A minibinder against an Immunity protein 40 domain: mutations at the interface, one mutant at a time

The target is an Immunity protein 40 domain-containing protein from the bacterium Deminuibacter soli, possibly one domain of a longer chain. Nothing here was made or tested in a lab: the structures are models, and every binding effect is a prediction.

Target: MQLMNFYAARIPILGGDIYECTNNVMSSNYDNWYCDKLPGEATDEFLNRSIMKSKNYIEAYQNKDPDKIFFVLVPAI

Starting design, 73 residues: QRRRRDRHVHIILKRSNGTIHADVVTEDGRELSPEDLRRILAAAQDVLNSGRNMSVRMERDGDTLRVTFRLER

In silico complex, binder last:
């Protein structure tokens, strides 16, 4: 019962895209990630995997000017 | 199989000097339920926070809900 309440506190992240803003121009730089549910995957397994994938992608993303980088995430809502 | 581009809610994140700004945008200005918003923000916080405390500030601007995350030392 307690464990189900903890899992209901979050939502999966289906993926994301990277945008750059350079001198009034917003454009995708074509970097992206996605996380689709696997056959037979439990809902809580997908939830954790999708969030971890987004976290890892964002943490590992190298950028030389972080002020022009936007991450656009897509929650599963 | 629903593609991510068919979704009407997006979280836009920008990192700046230890502060992370998040905007939650609905495509048609539709209000999110308080429960859905809380779940979205919890997911965003978990994506951004590797076990560090975060302060969260929320402010509505039109059909955009601007959320600022600040990582604690």
């Amino acid at each position: 019962m307690q464990l189900m309440n903890f899992y209901a506190a979050r939502i999966p992240i289906l993926g994301g895209d990277i945008y750059e803003c350079t001198n009034n121009v917003m454009s995708s730089n074509y970097d992206n990630w996605y996380c689709d549910k696997l056959p037979g995957e439990a809902t809580d397994e997908f939830l954790n995997r999708s969030i971890m994938k987004s976290k890892n992608y964002i943490e590992a993303y190298q950028n030389k000017d972080p002020d022009k980088i936007f991450f656009v995430l897509v929650p599963a809502i | 199989q629903r593609r991510r581009r068919d979704r009407h809610v997006h979280i836009i994140l920008k990192r700046s000097n230890g502060t992370i700004h998040a905007d939650v945008v609905t495509e048609d200005g539709r209000e999110l339920s308080p429960e859905d918003l809380r779940r979205i923000l919890a997911a965003a916080q978990d994506v951004l926070n590797s076990g560090r405390n975060m302060s969260v500030r929320m402010e509505r601007d039109g059909d955009t809900l601007r959320v600022t995350f600040r990582l604690e030392r």

The binder's first strand (V9 to R15) lay along the target strand that runs from I69 to P75. I11 and L13 made backbone-to-backbone H-bonds with the target's L73 and F71. The binder's first helix covered the target's loop around R10 and I11, with D46 in a salt bridge to R10 and V47 near I51, S54 and L73. The binder's N-terminal loop reached G15, D17 and V74, and R4 formed a salt bridge with D17. Each mutant below is compared with the running best.

1. Mutant 1 carried R3P, R4S, L13V and L48V. R4 touched G15 and V74 and paired with D17, L13 sat against L73, and R3 and L48 had no steady target contact. The mutant came out ahead in the prediction, so all four mutations were carried forward. P3 now met L14, S4 kept only V74, and V13 kept both its backbone H-bond and L73. The D17 salt bridge was gone, so these contacts don't explain the gain.

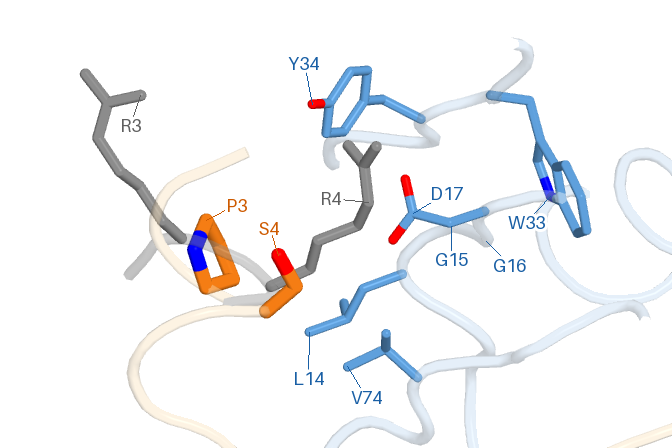
R4S and R3P (old side chains gray, new orange) near target residues L14, G15, D17 and V74 (blue). Only one of the repeated predictions is pictured each time, with dashes for its possible hydrogen bonds; only those that persist from model to model count as bonds in the text.

2. Mutant 2 combined Q1R, S4Y, R38W and A43Q. Q1 only grazed Y34, S4 touched V74, R38 brushed A8, and A43 sat against I11 and I51. Predicted binding was greatly reduced, and the running best stayed. Yet R1 rested on Y34, Y4 on L14, and Q43 reached I11, I13 and I51, with a side-chain H-bond to the backbone of I11. W38 touched nothing steadily. The contacts don't account for so large a drop.

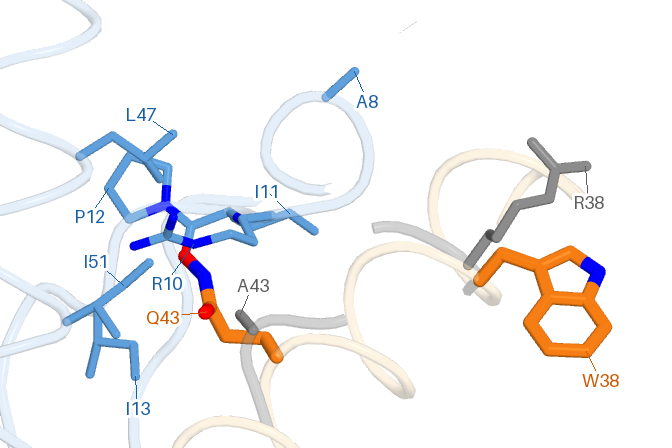
A43Q and R38W near target residues A8, R10, I11, I13 and I51.

3. Mutant 3 brought in Q1W, R15L and V47D. The R15 side chain H-bonded to the backbone of I58, and V47 lay against S54 and L73. The mutant was computed to be strongly unfavorable and was dropped. The model could not place it on the target with confidence, so there are no new contacts to read. One likely factor is the negative charge of D47 beside greasy L73.

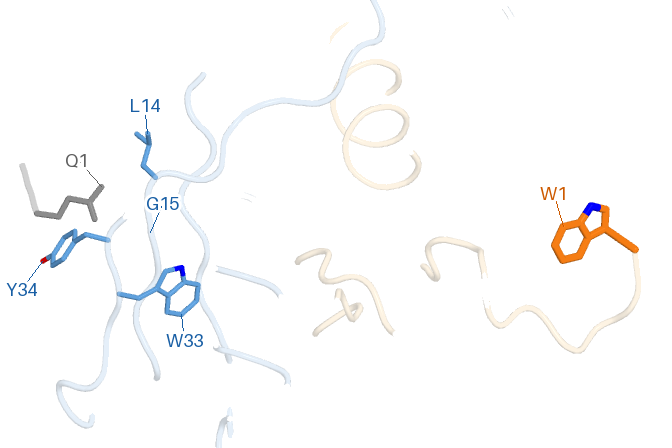
Q1W, laid onto the earlier design's pose, near target residues L14, G15, W33 and Y34.

4. Mutant 4 had I11V, I12R, E35F and V47L. I11 paired with L73 and touched P75, I12 sat on F70 and V72, and E35 was free of the target. The mutant came out far behind in the prediction, leaving the running best unchanged. V11 kept its partners and L47 reached I51, S54 and K55, but R12 kept only V72. A charged arginine probably suits the greasy surface at F70 poorly.

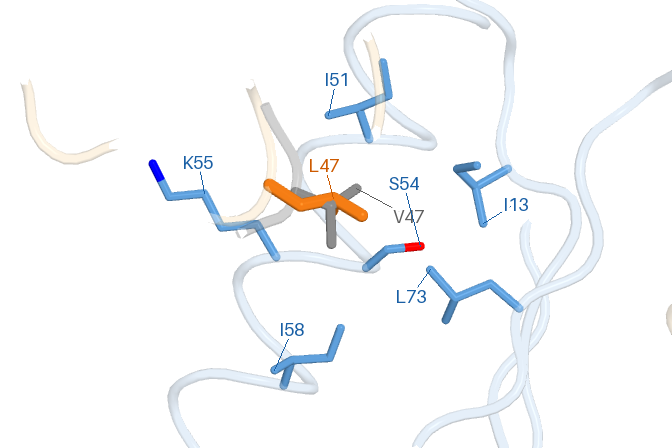
V47L near target residues I51, S54, K55, I58 and L73.

5. Mutant 5 tested H10L, I11S and D46Q. H10 touched V72 and V74, I11 was paired with L73, and D46 held its salt bridge to R10. These mutations together were predicted to weaken binding severely, and none was kept. No reliable placement came out of the model. Glutamine is neutral, so it can't replace the charge pairing with R10, which may be part of the reason.

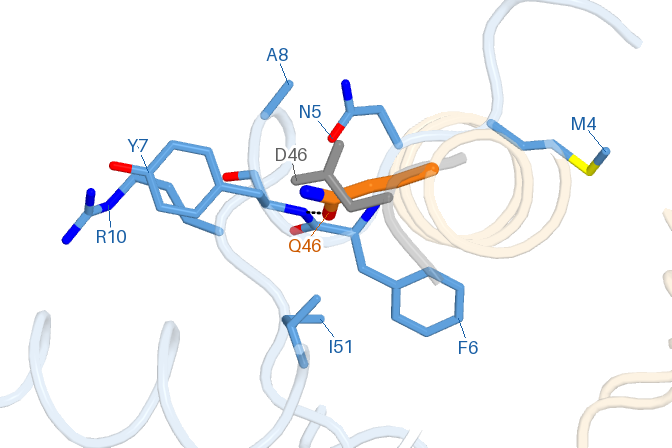
D46Q near target residues F6, Y7, A8, R10 and I51.

6. Mutant 6 joined Q1D, I11R, K14H and R15F. The K14 side chain H-bonded to the backbone of D67 and lay along D67 and F70; I11 and R15 had the roles already described. The set was predicted to destabilize the complex by a wide margin, and the running best held. Again the pose was too uncertain to read. Putting arginine's charge between L73 and P75 is a plausible contributor.

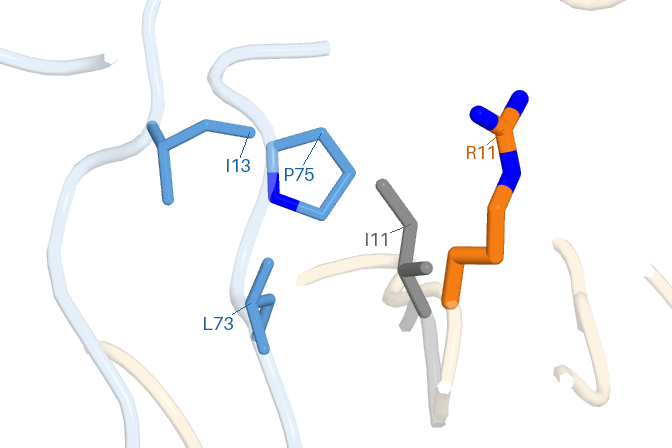
I11R, laid onto the earlier design's pose, near target residues I13, L73 and P75.

7. Mutant 7 carried S4L, V13R, R15K and D46F. S4 touched V74, V13 sat on L73, R15 reached I58, and D46 was paired with R10. Predicted binding was again much reduced, so all four mutations were discarded. The model gave no trustworthy pose. A charged R13 facing greasy L73 may have hurt, though the other three can't be ruled out.

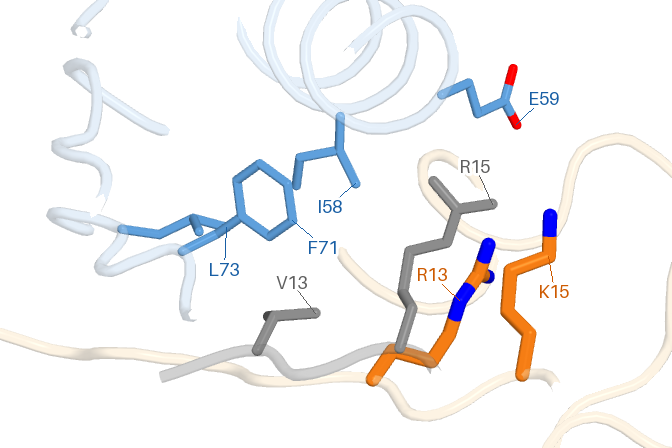
V13R and R15K, laid onto the earlier design's pose, near target residues I58, E59, F71 and L73.

8. Mutant 8 paired R5E with N49G. R5 had no steady target contact, while N49 made an H-bond from its backbone to K55. The pair was computed to be favorable, and both mutations joined the running best. Neither new residue touched the target steadily, and the K55 bond was lost. Elsewhere, R2 now met D17 and S28, and P3 met G16. The approach of positive R2 to negative D17 may have helped.

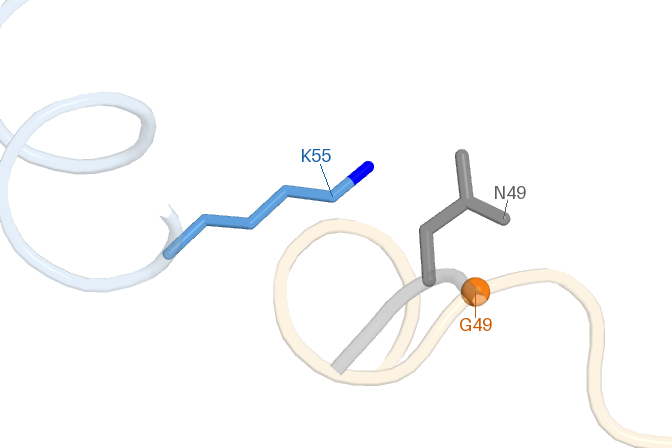
N49G near target residue K55.

9. Mutant 9 combined R7A and A43G. R7 lay against V74, and A43 against I51. The mutant came out behind in the prediction, and the running best stood. A7 still touched V74, but G43 merely grazed R10 and I51, and R39 lost its contact with R10. Glycine has no side chain to fill the space by I51, a likely part of the loss.

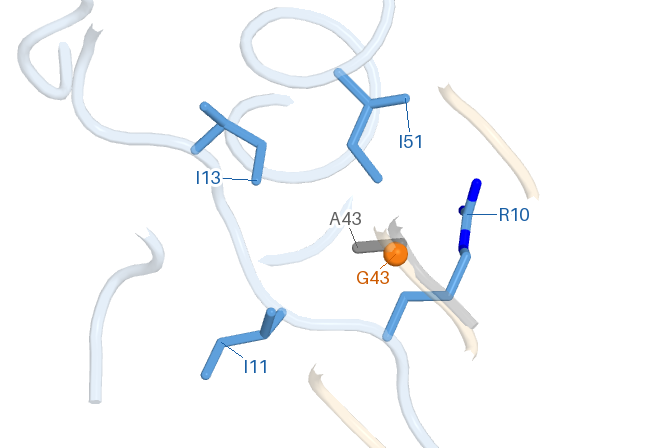
A43G near target residues R10, I11, I13 and I51.

10. Mutant 10 changed R7K, R39E, A43I and D46K. R39 touched A9 and R10, and the other three sat as before, D46 in its salt bridge. The mutant was predicted to weaken binding heavily, and nothing was carried over. K7 kept V74, E39 met R10 and I11, I43 shifted to I11 and I13, and K46 lay against I51 with the salt bridge gone. Two positive charges, K46 and R10, probably repel each other here.

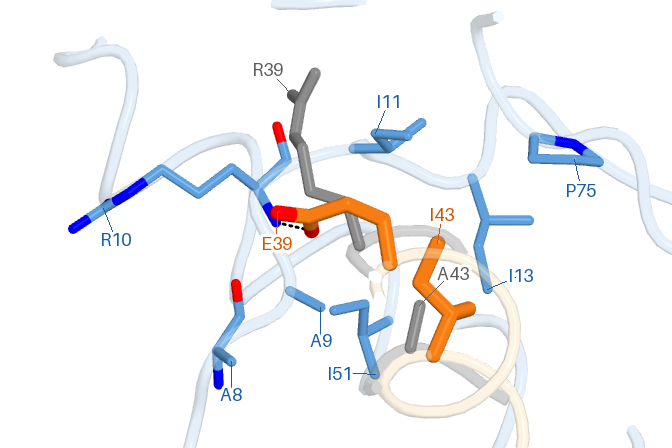
R39E and A43I near target residues A9, R10, I11, I13 and I51.

11. Mutant 11 had P3R, S4R and V13L, which restored the starting residues at all three positions. P3 touched G15, G16, D17, N32 and Y34; S4 H-bonded to D17 through both backbone and side chain; V13 sat on I58 and L73. Predicted binding was reduced, and the running best was kept. R4 regained its salt bridge to D17, but R3 found no steady partner, R2 lost D17 and S28, and L13 lost I58. Crowding several positive charges around D17 may be wasteful.

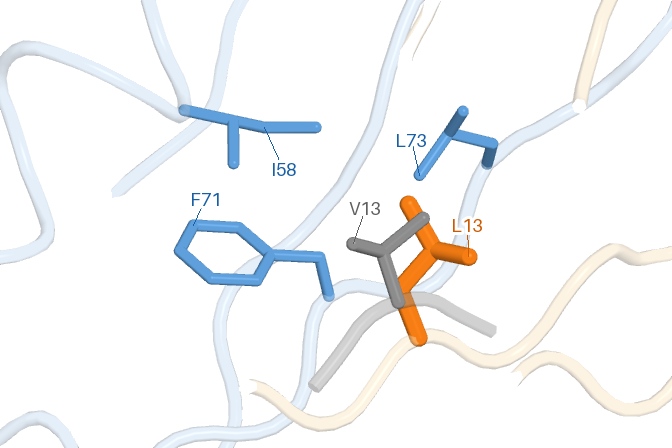
V13L near target residues I58, F71 and L73.

12. Mutant 12 introduced I12M, R15K, D36Q and I40E. I12 touched F70, R15 H-bonded to the backbone of I58 and lay by E59, D36 met I77, and I40 sat on I11 and P75. The mutant was computed to be very unfavorable and went no further. Its pose could not be trusted. E40 would place a negative charge against the greasy I11 and P75, a reasonable suspect.

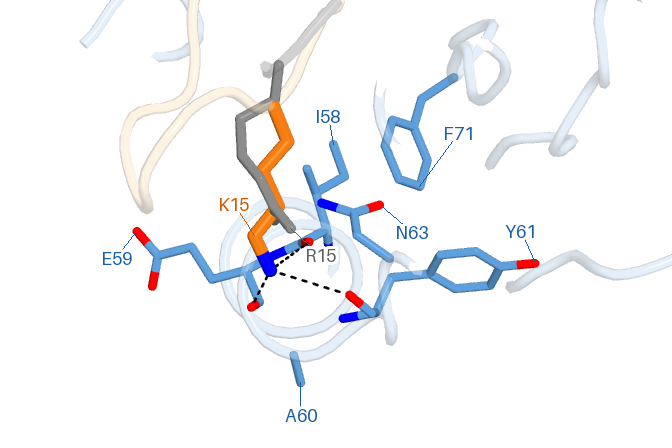
R15K near target residues I58, E59, Y61 and F71.

13. Mutant 13 trimmed the helix with I40V, A43G and V47A. I40 touched I11 and P75, A43 touched I51, and V47 touched L73. It fell behind the running best in the prediction, which therefore stayed. V40 met P75 and I77, G43 only skimmed I11, and A47 lost L73 but gained a backbone-to-backbone H-bond with K55. All three side chains were smaller, so a thinner greasy contact is the likely cause.

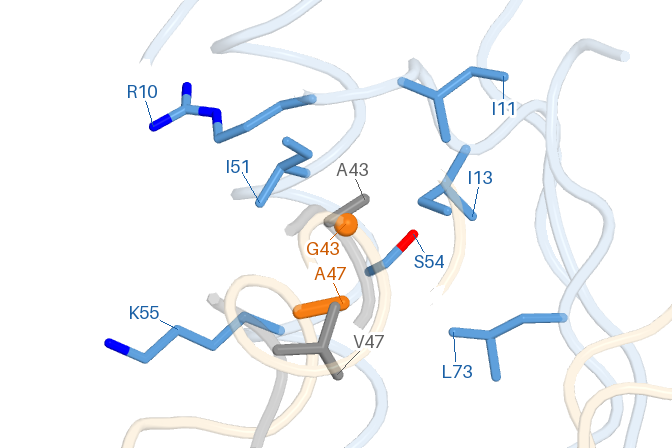
V47A and A43G near target residues I11, I51, S54, K55 and L73.

14. Mutant 14 held I11F and A42Q. I11 was paired with L73, and A42 sat against R10. The two together were predicted to destabilize the complex strongly, and neither was kept. F11 kept its backbone H-bond and touched I13, L73 and P75, while Q42 stayed on R10. However, I40 moved from I11 to I77, and A43 lost I51. Phenylalanine's extra bulk may have disturbed the helix.

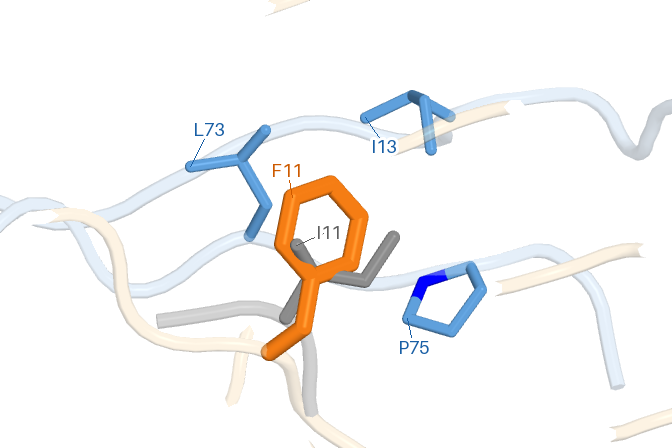
I11F near target residues I13, L73 and P75.

15. Mutant 15 altered the helix with R39F, A42E and A43V. R39 touched A9 and R10, A42 touched R10, and A43 touched I51. Predicted binding fell sharply, and the running best was unchanged. F39 met A9 and I11, E42 just grazed F6, Y7 and R10, and V43 met I11 and I13 but not I51. I11 of the binder also lost its side-chain contact with L73. The larger V43 may have shifted the helix.

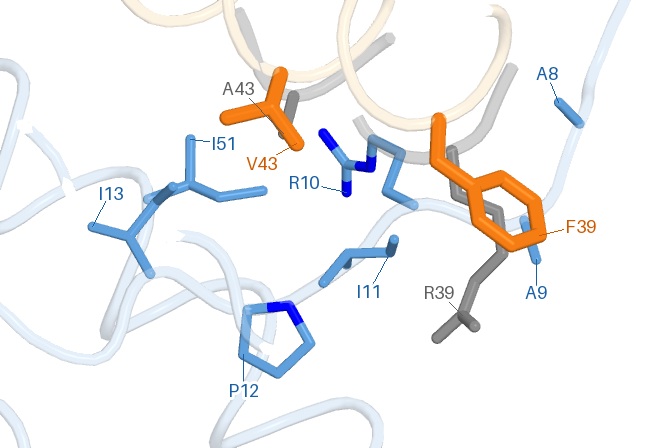
R39F and A43V near target residues A9, R10, I11, I13 and I51.

16. Mutant 16 brought together R2M, V13Y and R39E. R2 touched D17 and S28 and H-bonded to Y19, V13 sat on I58 and L73, and R39 lay by A9 and R10. The mutant came out far behind in the prediction and was set aside. No dependable pose emerged. Tyrosine is much larger than valine and may not fit between I58 and L73.

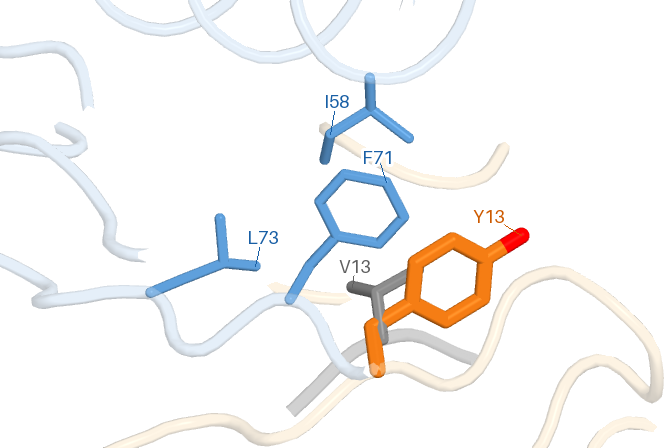
V13Y near target residues I58, F71 and L73.

17. Mutant 17 carried P3M, H10W and R15N. P3 touched G15, G16, D17, N32 and Y34, H10 touched V72, and R15 H-bonded to the backbone of I58 and lay by E59. The mutant was predicted to strengthen binding, and all three mutations were adopted. M3 sat on G15 and V74 with a backbone H-bond to D17, W10 only brushed V72, and N15 kept the I58 bond. S4 gained Y19, K14 the backbone of I69, and N17 the side chain of D67. Greasy M3 against V74 is one plausible benefit.

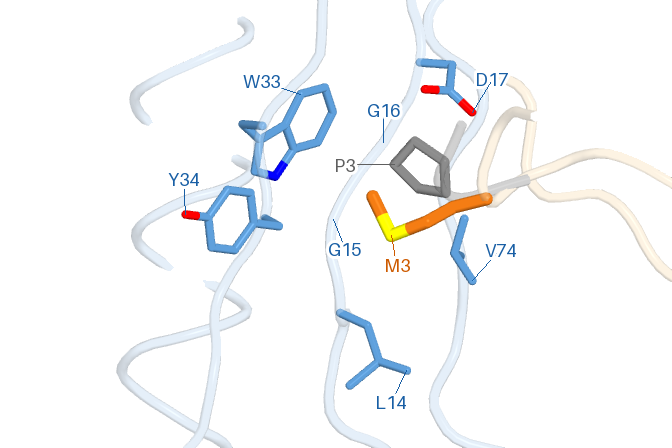
P3M near target residues L14, G15, D17, W33 and V74.

Mutant 17 was the best design overall, and its predicted binding was far better than the starting design's. It differs from the start by R3M, R4S, R5E, H10W, L13V, R15N, L48V and N49G.

Final design: QRMSEDRHVWIIVKNSNGTIHADVVTEDGRELSPEDLRRILAAAQDVVGSGRNMSVRMERDGDTLRVTFRLER

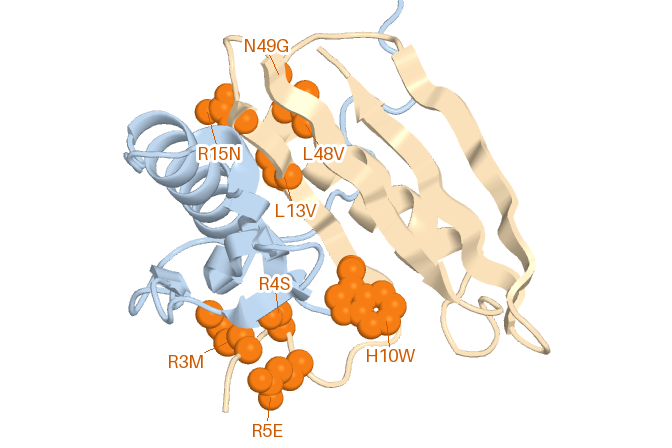
The whole final complex, with the target pale blue, the binder pale orange, and side chains that differ from the start as orange spheres.

What this target wants, as far as the predictions go, is a greasy strand beside its own strand and a snug helix over its R10 loop. Every mutant changed at least two residues, so these lessons concern patterns, not proven single effects.

On the binder's strand, the predictions favor isoleucine at 11, against L73 and P75, and valine at 13, between I58 and L73. Smaller, larger and charged replacements there all appeared in mutants that fell behind. Position 12 faces F70 and seems to want a greasy side chain. K14 should keep its reach to the backbone near D67. Position 15 suits a side chain that can H-bond to the backbone of I58; asparagine did this in the final design, while lysine appeared only in losing sets.

On the helix, the predictions favor alanine at 43, since glycine, valine, isoleucine and glutamine all came in weaker mutants. D46 answers the positive charge of R10, so neutral or positive replacements look risky. I40 and V47 supply greasy contact with P75 and L73, and charge is best avoided at both. In the N-terminal loop, methionine at 3 and a small, polar serine at 4 are favored near V74 and D17, over the original pair of arginines.